The starting design was a 116-residue nanobody directed at the enzyme IIA component of a Lactobacillus phosphotransferase system.

Target sequence: MTEELLKAESCFVLRAEDRADMFAQVYKKLLEQGLVAAGFLDQVVDREEDFPTGLASCNLAPDLPNLAFPHTEGCFVKEQRVVPIKLLAPVSFKSMVDPSRELPVGFCFMLLDQKADGQAELLARTMTFLSQAEPAALSRIFAQTDPAGLYSALREEGF

Starting design: QVQLQESGGGLVQAGGSLRLSCVASGRTDIILAVVWFRQAPGKERKFVAAIYGGGTSYAESVKGRFTISRDNAKNTVHLQMNSLKPEDTAVYYCHSILYDNFAGYWGKGTQVTVSS

Predicted structure:
């Protein structure tokens, strides 16, 4: 890939009261960086409610956080990017496989792509990385509490 | 388009075993997850088990008795059902969740009947 999907300035570490607060904080940062346009926040909030992205990580290692993969249809996205987000306290997301169940999510990969087919590709590549990485490597990545450390850990493992 | 076909249902005595299969065809390259649901007469569909990437998830009522697995070469997901109980009697449905919208397709279902 000639264009990098992971950038240090788009790795975040934050604390949020709930899912809506988390999206609002991330939206502010992405808007300031020119990665998204006005309208993105409402769209990502609505899409997560309609099509939850929470996913349990229990088969990888005992200390890994549950994950989520928030994204939109792309009409308010300006740049293709994978946006890692460490949550310092768990945020509730509904499970994608059982939407009646809520999961305490500790880490998100927000997917930015202008086209729906591109978002599916980003999700597939992210899931492939997670399935192939060593459990100890994932533990180190998800334990980071500094944005630069998070970026470096992901790059070192070949993300 | 994804098409799903369930098989392997039937009549079995309590304590017995059955192995259900869900064969996917069409755009199988965009399937994120395969989920088994079941529906007893007069009741709503309920989650049973799911497989996604390398992970699995089970309803509490089936943990330790049911095992979900995938054969990627055959585009088939299996549900091994052991220690069956009369309350497991239902139509079992295979459901695919796609990468691009997290919604997907339903199979037609296969009947499982557990007699005492």
């Amino acid at each position: 890939m000639t264009e990098e999907l992971l950038k240090a300035e788009s790795c975040f570490v934050l604390r949020a009261e709930d899912r809506a607060d988390m999206f609002a904080q991330v939206y502010k940062k992405l808007l300031e960086q020119g990665l998204v346009a006005a309208g993105f926040l409402d769209q990502v909030v609505d899409r997560e409610e309609d099509f939850p992205t929470g996913l349990a990580s229990c088969n990888l290692a005992p200390d890994l956080p549950n994950l989520a993969f928030p994204h939109t249809e792309g009409c308010f996205v300006k740049e293709q990017r994978v946006v890692p987000i460490k949550l310092l306290a768990p945020v509730s997301f509904k499970s994608m496989v059982d939407p009646s169940r809520e999961l305490p999510v500790g880490f998100c990969f927000m997917l930015l792509d202008q086209k729906a087919d591109g978002q599916a590709e980003l999700l597939a590549r992210t899931m492939t990385f997670l399935s192939q990485a060593e459990p100890a490597a994932l533990s180190r990545i998800f334990a980071q509490t500094d944005p630069a450390g998070l970026y470096s850990a992901l790059r070192e493992e070949g993300f | 388009q994804v098409q799903l076909q369930e098989s392997g249902g039937g009549l079995v005595q309590a304590g017995g075993s059955l192995r259900l299969s869900c064969v996917a065809s069409g755009r199988t390259d965009i399937i994120l997850a395969v989920v088994w649901f079941r529906q007893a007469p007069g009741k709503e569909r309920k989650f049973v088990a799911a497989i996604y990437g390398g992970g699995t998830s089970y309803a509490e009522s089936v943990k330790g008795r049911f095992t979900i697995s995938r054969d990627n070469a055959k585009n088939t997901v299996h549900l091994q059902m052991n220690s069956l109980k009369p309350e497991d009697t239902a139509v079992y449905y295979c459901h695919s969740i796609l990468y691009d919208n997290f919604a997907g397709y339903w199979g037609k279902g296969t009947q499982v009947t557990v007699s005492s």

All structures and binding outcomes described here were computed, and none was measured. Residues are numbered sequentially along each chain, not by an antibody scheme.

The binder surrounded target Val97 with Val35, Ala50, Tyr52 and Ile97, and Tyr52 also reached target Leu55. In CDR1, Leu32 lay against target Met96, while framework Phe47 met target Asp98. In CDR3, Tyr99 rested on the target's helical Ala120, Leu123 and Ala124, and Phe102 touched target Thr53, His71, Met96 and Leu123.

## Round 1: position 52

The variant with phenylalanine in place of Tyr52 was a weaker predicted binder than the starting design. It kept the aromatic ring but could not be placed reliably. The missing hydroxyl had made no steady hydrogen bond, so the contacts left the loss unexplained.

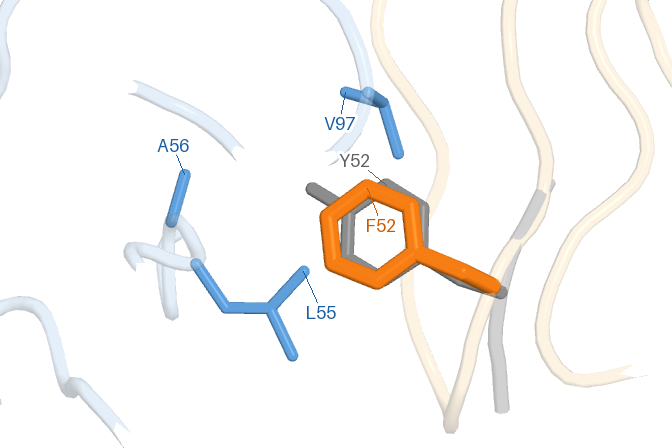
Phenylalanine (orange) in place of Tyr52 (gray), overlaid on the earlier pose beside target Leu55, Ala56 and Val97 (blue). These views use one predicted model apiece and draw its polar contacts as dashes; the text follows the consensus of the predictions, so the two can differ.

## Round 2: position 102

With isoleucine in place of Phe102, the binder was predicted to bind less tightly. Its position became uncertain, suggesting that a smaller, branched side chain could not replace the ring among target Thr53, His71, Met96 and Leu123.

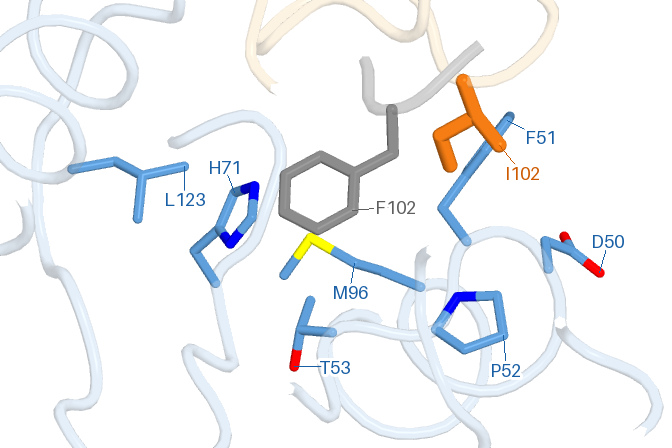
Isoleucine in place of Phe102, overlaid on the earlier pose near target Thr53, His71, Met96 and Leu123.

## Round 3: position 57

With arginine installed in place of Ser57 in CDR2, the binder was expected to prove inferior. The serine had no steady target contact, and the variant had no dependable pose. Added bulk or charge may have interfered.

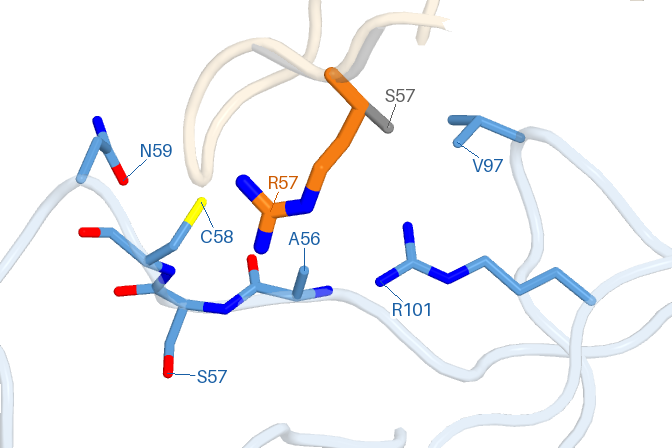
Arginine in place of binder Ser57, overlaid on the earlier pose near target Asn59, Val97 and Arg101.

## Round 4: position 52

Relative to the starting design, isoleucine in place of Tyr52 made a poorer predicted binder. No convincing arrangement replaced the ring's packing against target Leu55 and Val97, so hydrophobicity alone seemed insufficient.

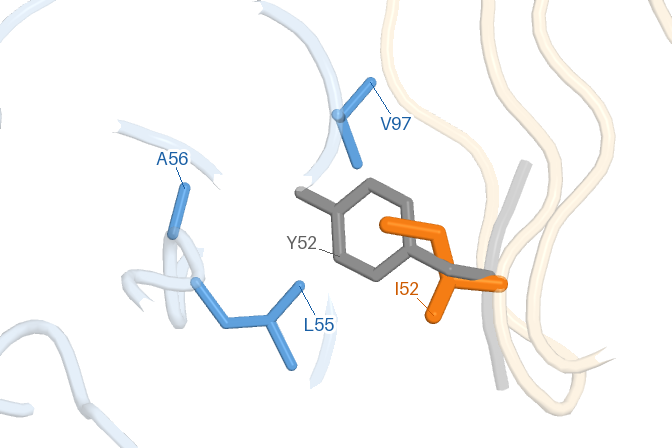
Isoleucine in place of Tyr52, with target Leu55, Ala56 and Val97.

## Round 5: position 54

The variant with valine in place of Gly54 was a far stronger predicted binder and became the best design so far. This CDR2 glycine had only grazed target Asn59, whereas valine reached target Leu55, Leu67, Met127 and Leu130, plausibly burying hydrophobic surface. Binder Tyr52 gained a hydrogen bond to the backbone of target Ala56, and binder Leu32 reached target Leu123, although binder Phe102 lost target His71.

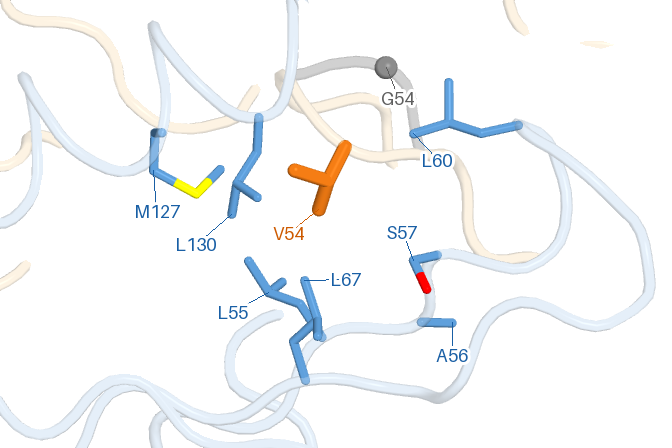
Valine in place of Gly54, with the old binder overlaid on the new pose near target Leu55, Leu67, Met127 and Leu130.

## Round 6: position 52

With aspartate in place of Tyr52, the modelled binder appeared to bind less tightly than the best design so far. The short, charged side chain only brushed target Leu55, giving up tyrosine's packing and hydrogen bond, and binder Val54 lost target Leu130. Contacts gained with target Asn59 and His71 apparently did not compensate.

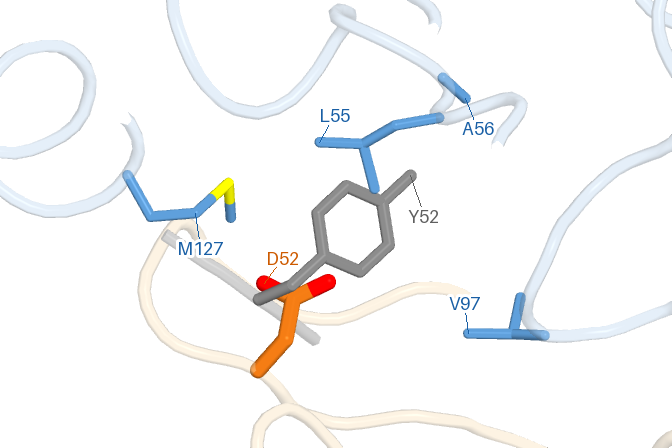
Aspartate in place of Tyr52, with target Leu55, Ala56, Val97 and Met127.

## Round 7: position 55

With tyrosine installed in place of Gly55, the binder was expected to prove superior, and the edit was kept alongside Val54. Glycine had scarcely reached target Ala56. Tyrosine lay against target Ser57, Leu60 and Leu130 and hydrogen-bonded to the Leu130 backbone, so both ring and hydroxyl probably helped.

Binder Val54 exchanged its contacts with target Leu55, Met127 and Leu130 for one with Ser131, and the backbones of binder Val54 and Thr56 formed hydrogen bonds to target Asn59.

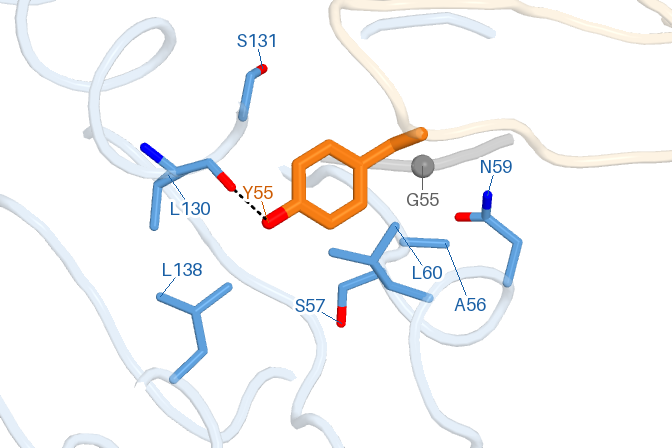
Tyrosine in place of Gly55, with target Ser57, Asn59, Leu60 and Leu130.

## Round 8: position 54

Relative to the best design so far, glycine in place of Val54 made a far poorer predicted binder. Valine had touched target Leu60 and Ser131 and bonded through its backbone to target Asn59. Without it the pose was uncertain despite binder Tyr55, perhaps through lost packing and a more flexible loop.

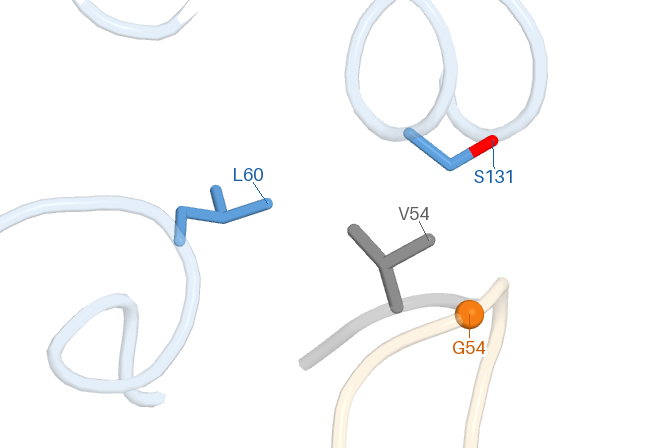
Glycine in place of Val54, with target Leu60 and Ser131.

## Round 9: position 55

The variant with serine in place of Tyr55 was a much weaker predicted binder and could not be positioned reliably. Serine retained a hydroxyl but was presumably too short to reproduce tyrosine's hydrogen bond or cover target Leu60 and Leu130.

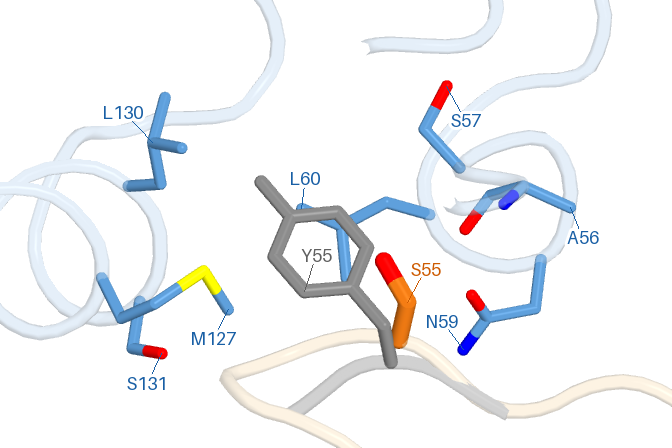
Serine in place of Tyr55, overlaid on the earlier pose near target Ser57, Leu60 and Leu130.

## Round 10: position 52

With phenylalanine in place of Tyr52, now alongside Val54 and Tyr55, the binder was predicted to bind far less tightly. No clear pose emerged. Losing the hydroxyl's bond to the target Ala56 backbone probably contributed, though phenylalanine had also fared worse before that bond appeared.

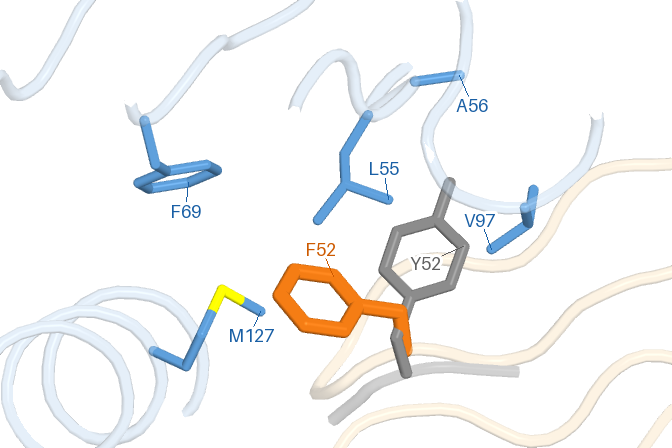
Phenylalanine in place of Tyr52, overlaid on the earlier pose near target Leu55, Ala56 and Val97.

## Round 11: position 99

With leucine installed in place of Tyr99, the binder was expected to prove markedly inferior. The tyrosine had spanned target Ala120, Leu123, Ala124 and Met127. The variant's placement was doubtful, suggesting that this nonpolar helix face suited a broad ring better.

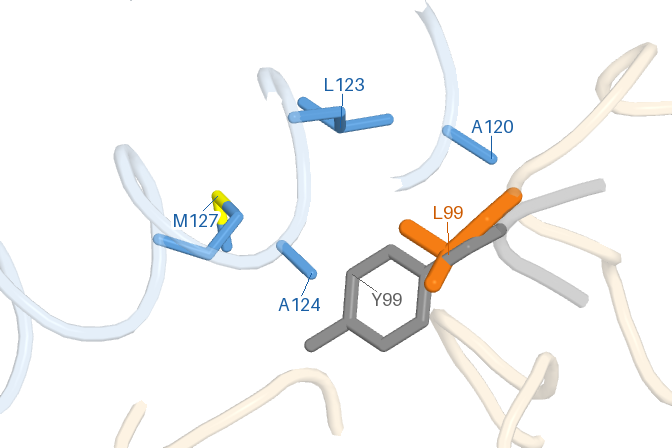
Leucine in place of Tyr99, with target Ala120, Leu123, Ala124 and Met127.

## Round 12: position 30

Relative to the best design so far, serine in place of Ile30 made a better predicted binder, and the edit was carried forward. Neither residue at this CDR1 position touched the target steadily, so the contacts did not explain the gain.

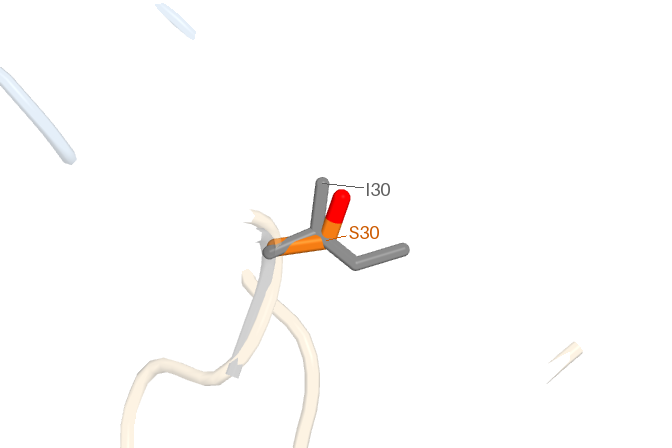
Serine in place of Ile30, with no target residue close enough to draw.

## Round 13: position 104

The variant with aspartate in place of Gly104 was a far weaker predicted binder than the design now carrying Ser30. Neither CDR3 residue made steady target contact, but binder Leu32 lost target Leu123, hinting at an indirect effect on loop shape.

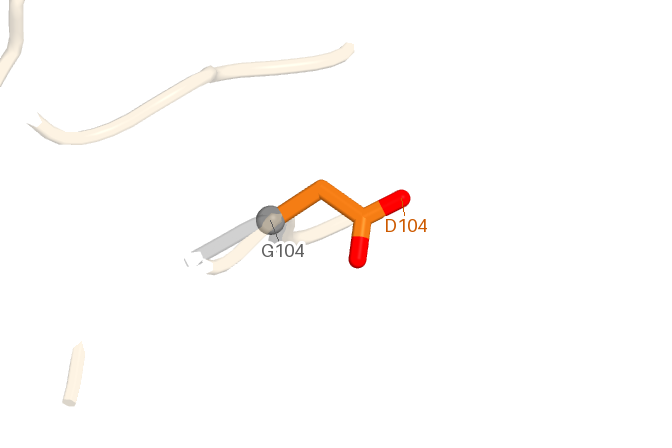
Aspartate in place of Gly104, with no target residue close enough to draw.

## Round 14: position 50

With tryptophan in place of Ala50, the modelled binder appeared to bind much less tightly. The CDR2 alanine had sat against target Val97, and the variant found no reliable fit, probably because the large ring lacked room.

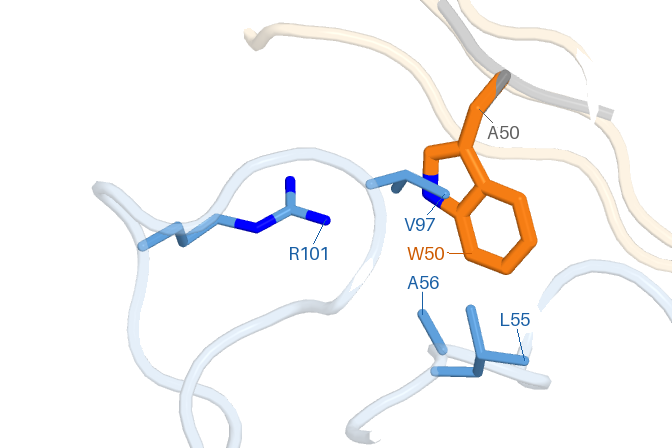
Tryptophan in place of Ala50, overlaid on the earlier pose near target Leu55, Ala56, Val97 and Arg101.

## Round 15: position 54

With aspartate installed in place of Val54, the binder was expected to prove far inferior. It kept the backbone hydrogen bond to target Asn59 and still touched target Ser131, but lost valine's contact with target Leu60 and a backbone bond to Ser131. A carboxylate probably suited this partly nonpolar site poorly.

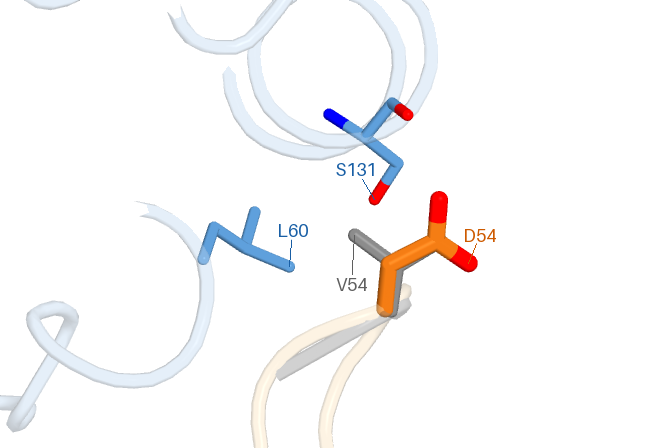
Aspartate in place of Val54, with target Leu60 and Ser131.

## Round 16: position 100

Relative to the best design so far, glutamate in place of Asp100 made a roughly equivalent predicted binder and was not kept. The CDR3 aspartate had only skimmed target Ala120. The longer glutamate approached the like charge of target Asp117 without evident net cost.

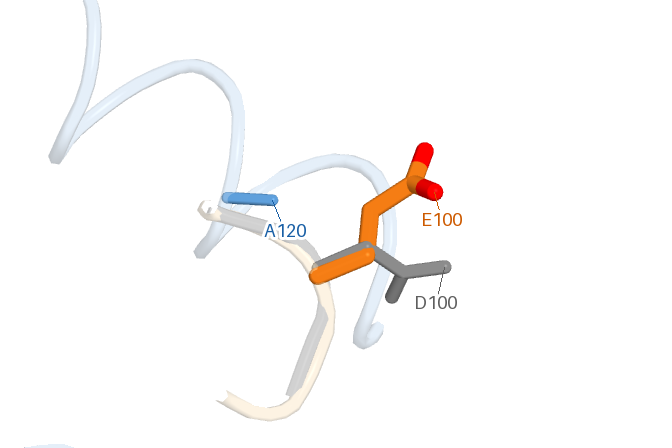
Glutamate in place of Asp100, with target Ala120.

## Round 17: position 32

The variant with histidine in place of Leu32 was a much weaker predicted binder. Leucine had nestled against target Met96 and Leu123. The more polar ring left the pose unresolved and probably matched these hydrophobic partners poorly.

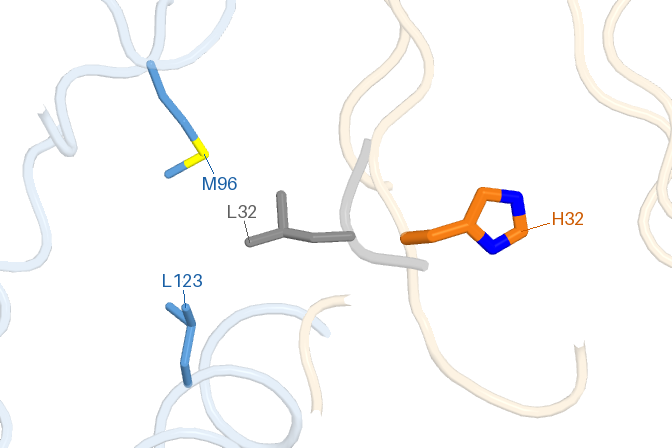
Histidine in place of Leu32, overlaid on the earlier pose near target Met96 and Leu123.

## What the predictions favored

The best design overall carried serine in place of Ile30, valine in place of Gly54 and tyrosine in place of Gly55. It was predicted to bind far better than the starting design, with a confidently modelled interface.

Final design: QVQLQESGGGLVQAGGSLRLSCVASGRTDSILAVVWFRQAPGKERKFVAAIYGVYTSYAESVKGRFTISRDNAKNTVHLQMNSLKPEDTAVYYCHSILYDNFAGYWGKGTQVTVSS

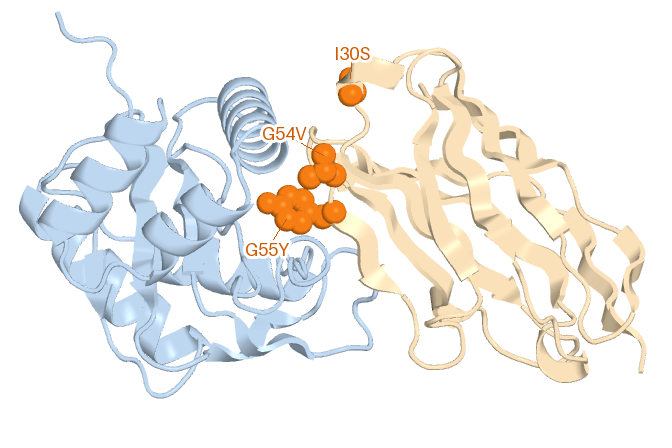
The final complex, with the target pale blue, the binder pale orange and side chains that differ from the start as orange spheres.

The predictions favored a largely hydrophobic interface supported by hydrogen bonds from CDR2. That loop did best with small Ala50 against target Val97, nonpolar Val54 beside target Leu60 and Ser131, and tyrosines at 52 and 55 that combined packing with bonds to the target backbone at Ala56 and Leu130. Binder Val54 and Thr56 also bonded to target Asn59. Elsewhere, the predictions favored aromatic Tyr99 and Phe102 and aliphatic Leu32 on the binder, together covering target Met96 and the helix around Leu123. Binder Val35, Phe47 and Ile97 also enclosed target Val97 but were never varied.

The predictions disfavored removing the binder's rings at 52, 55, 99 or 102 or the hydroxyl at 52, and introducing aspartate at 52 or 54, great bulk at 50, arginine at 57 or histidine at 32. Away from direct contact, they preferred serine to isoleucine at 30 and glycine to aspartate at 104.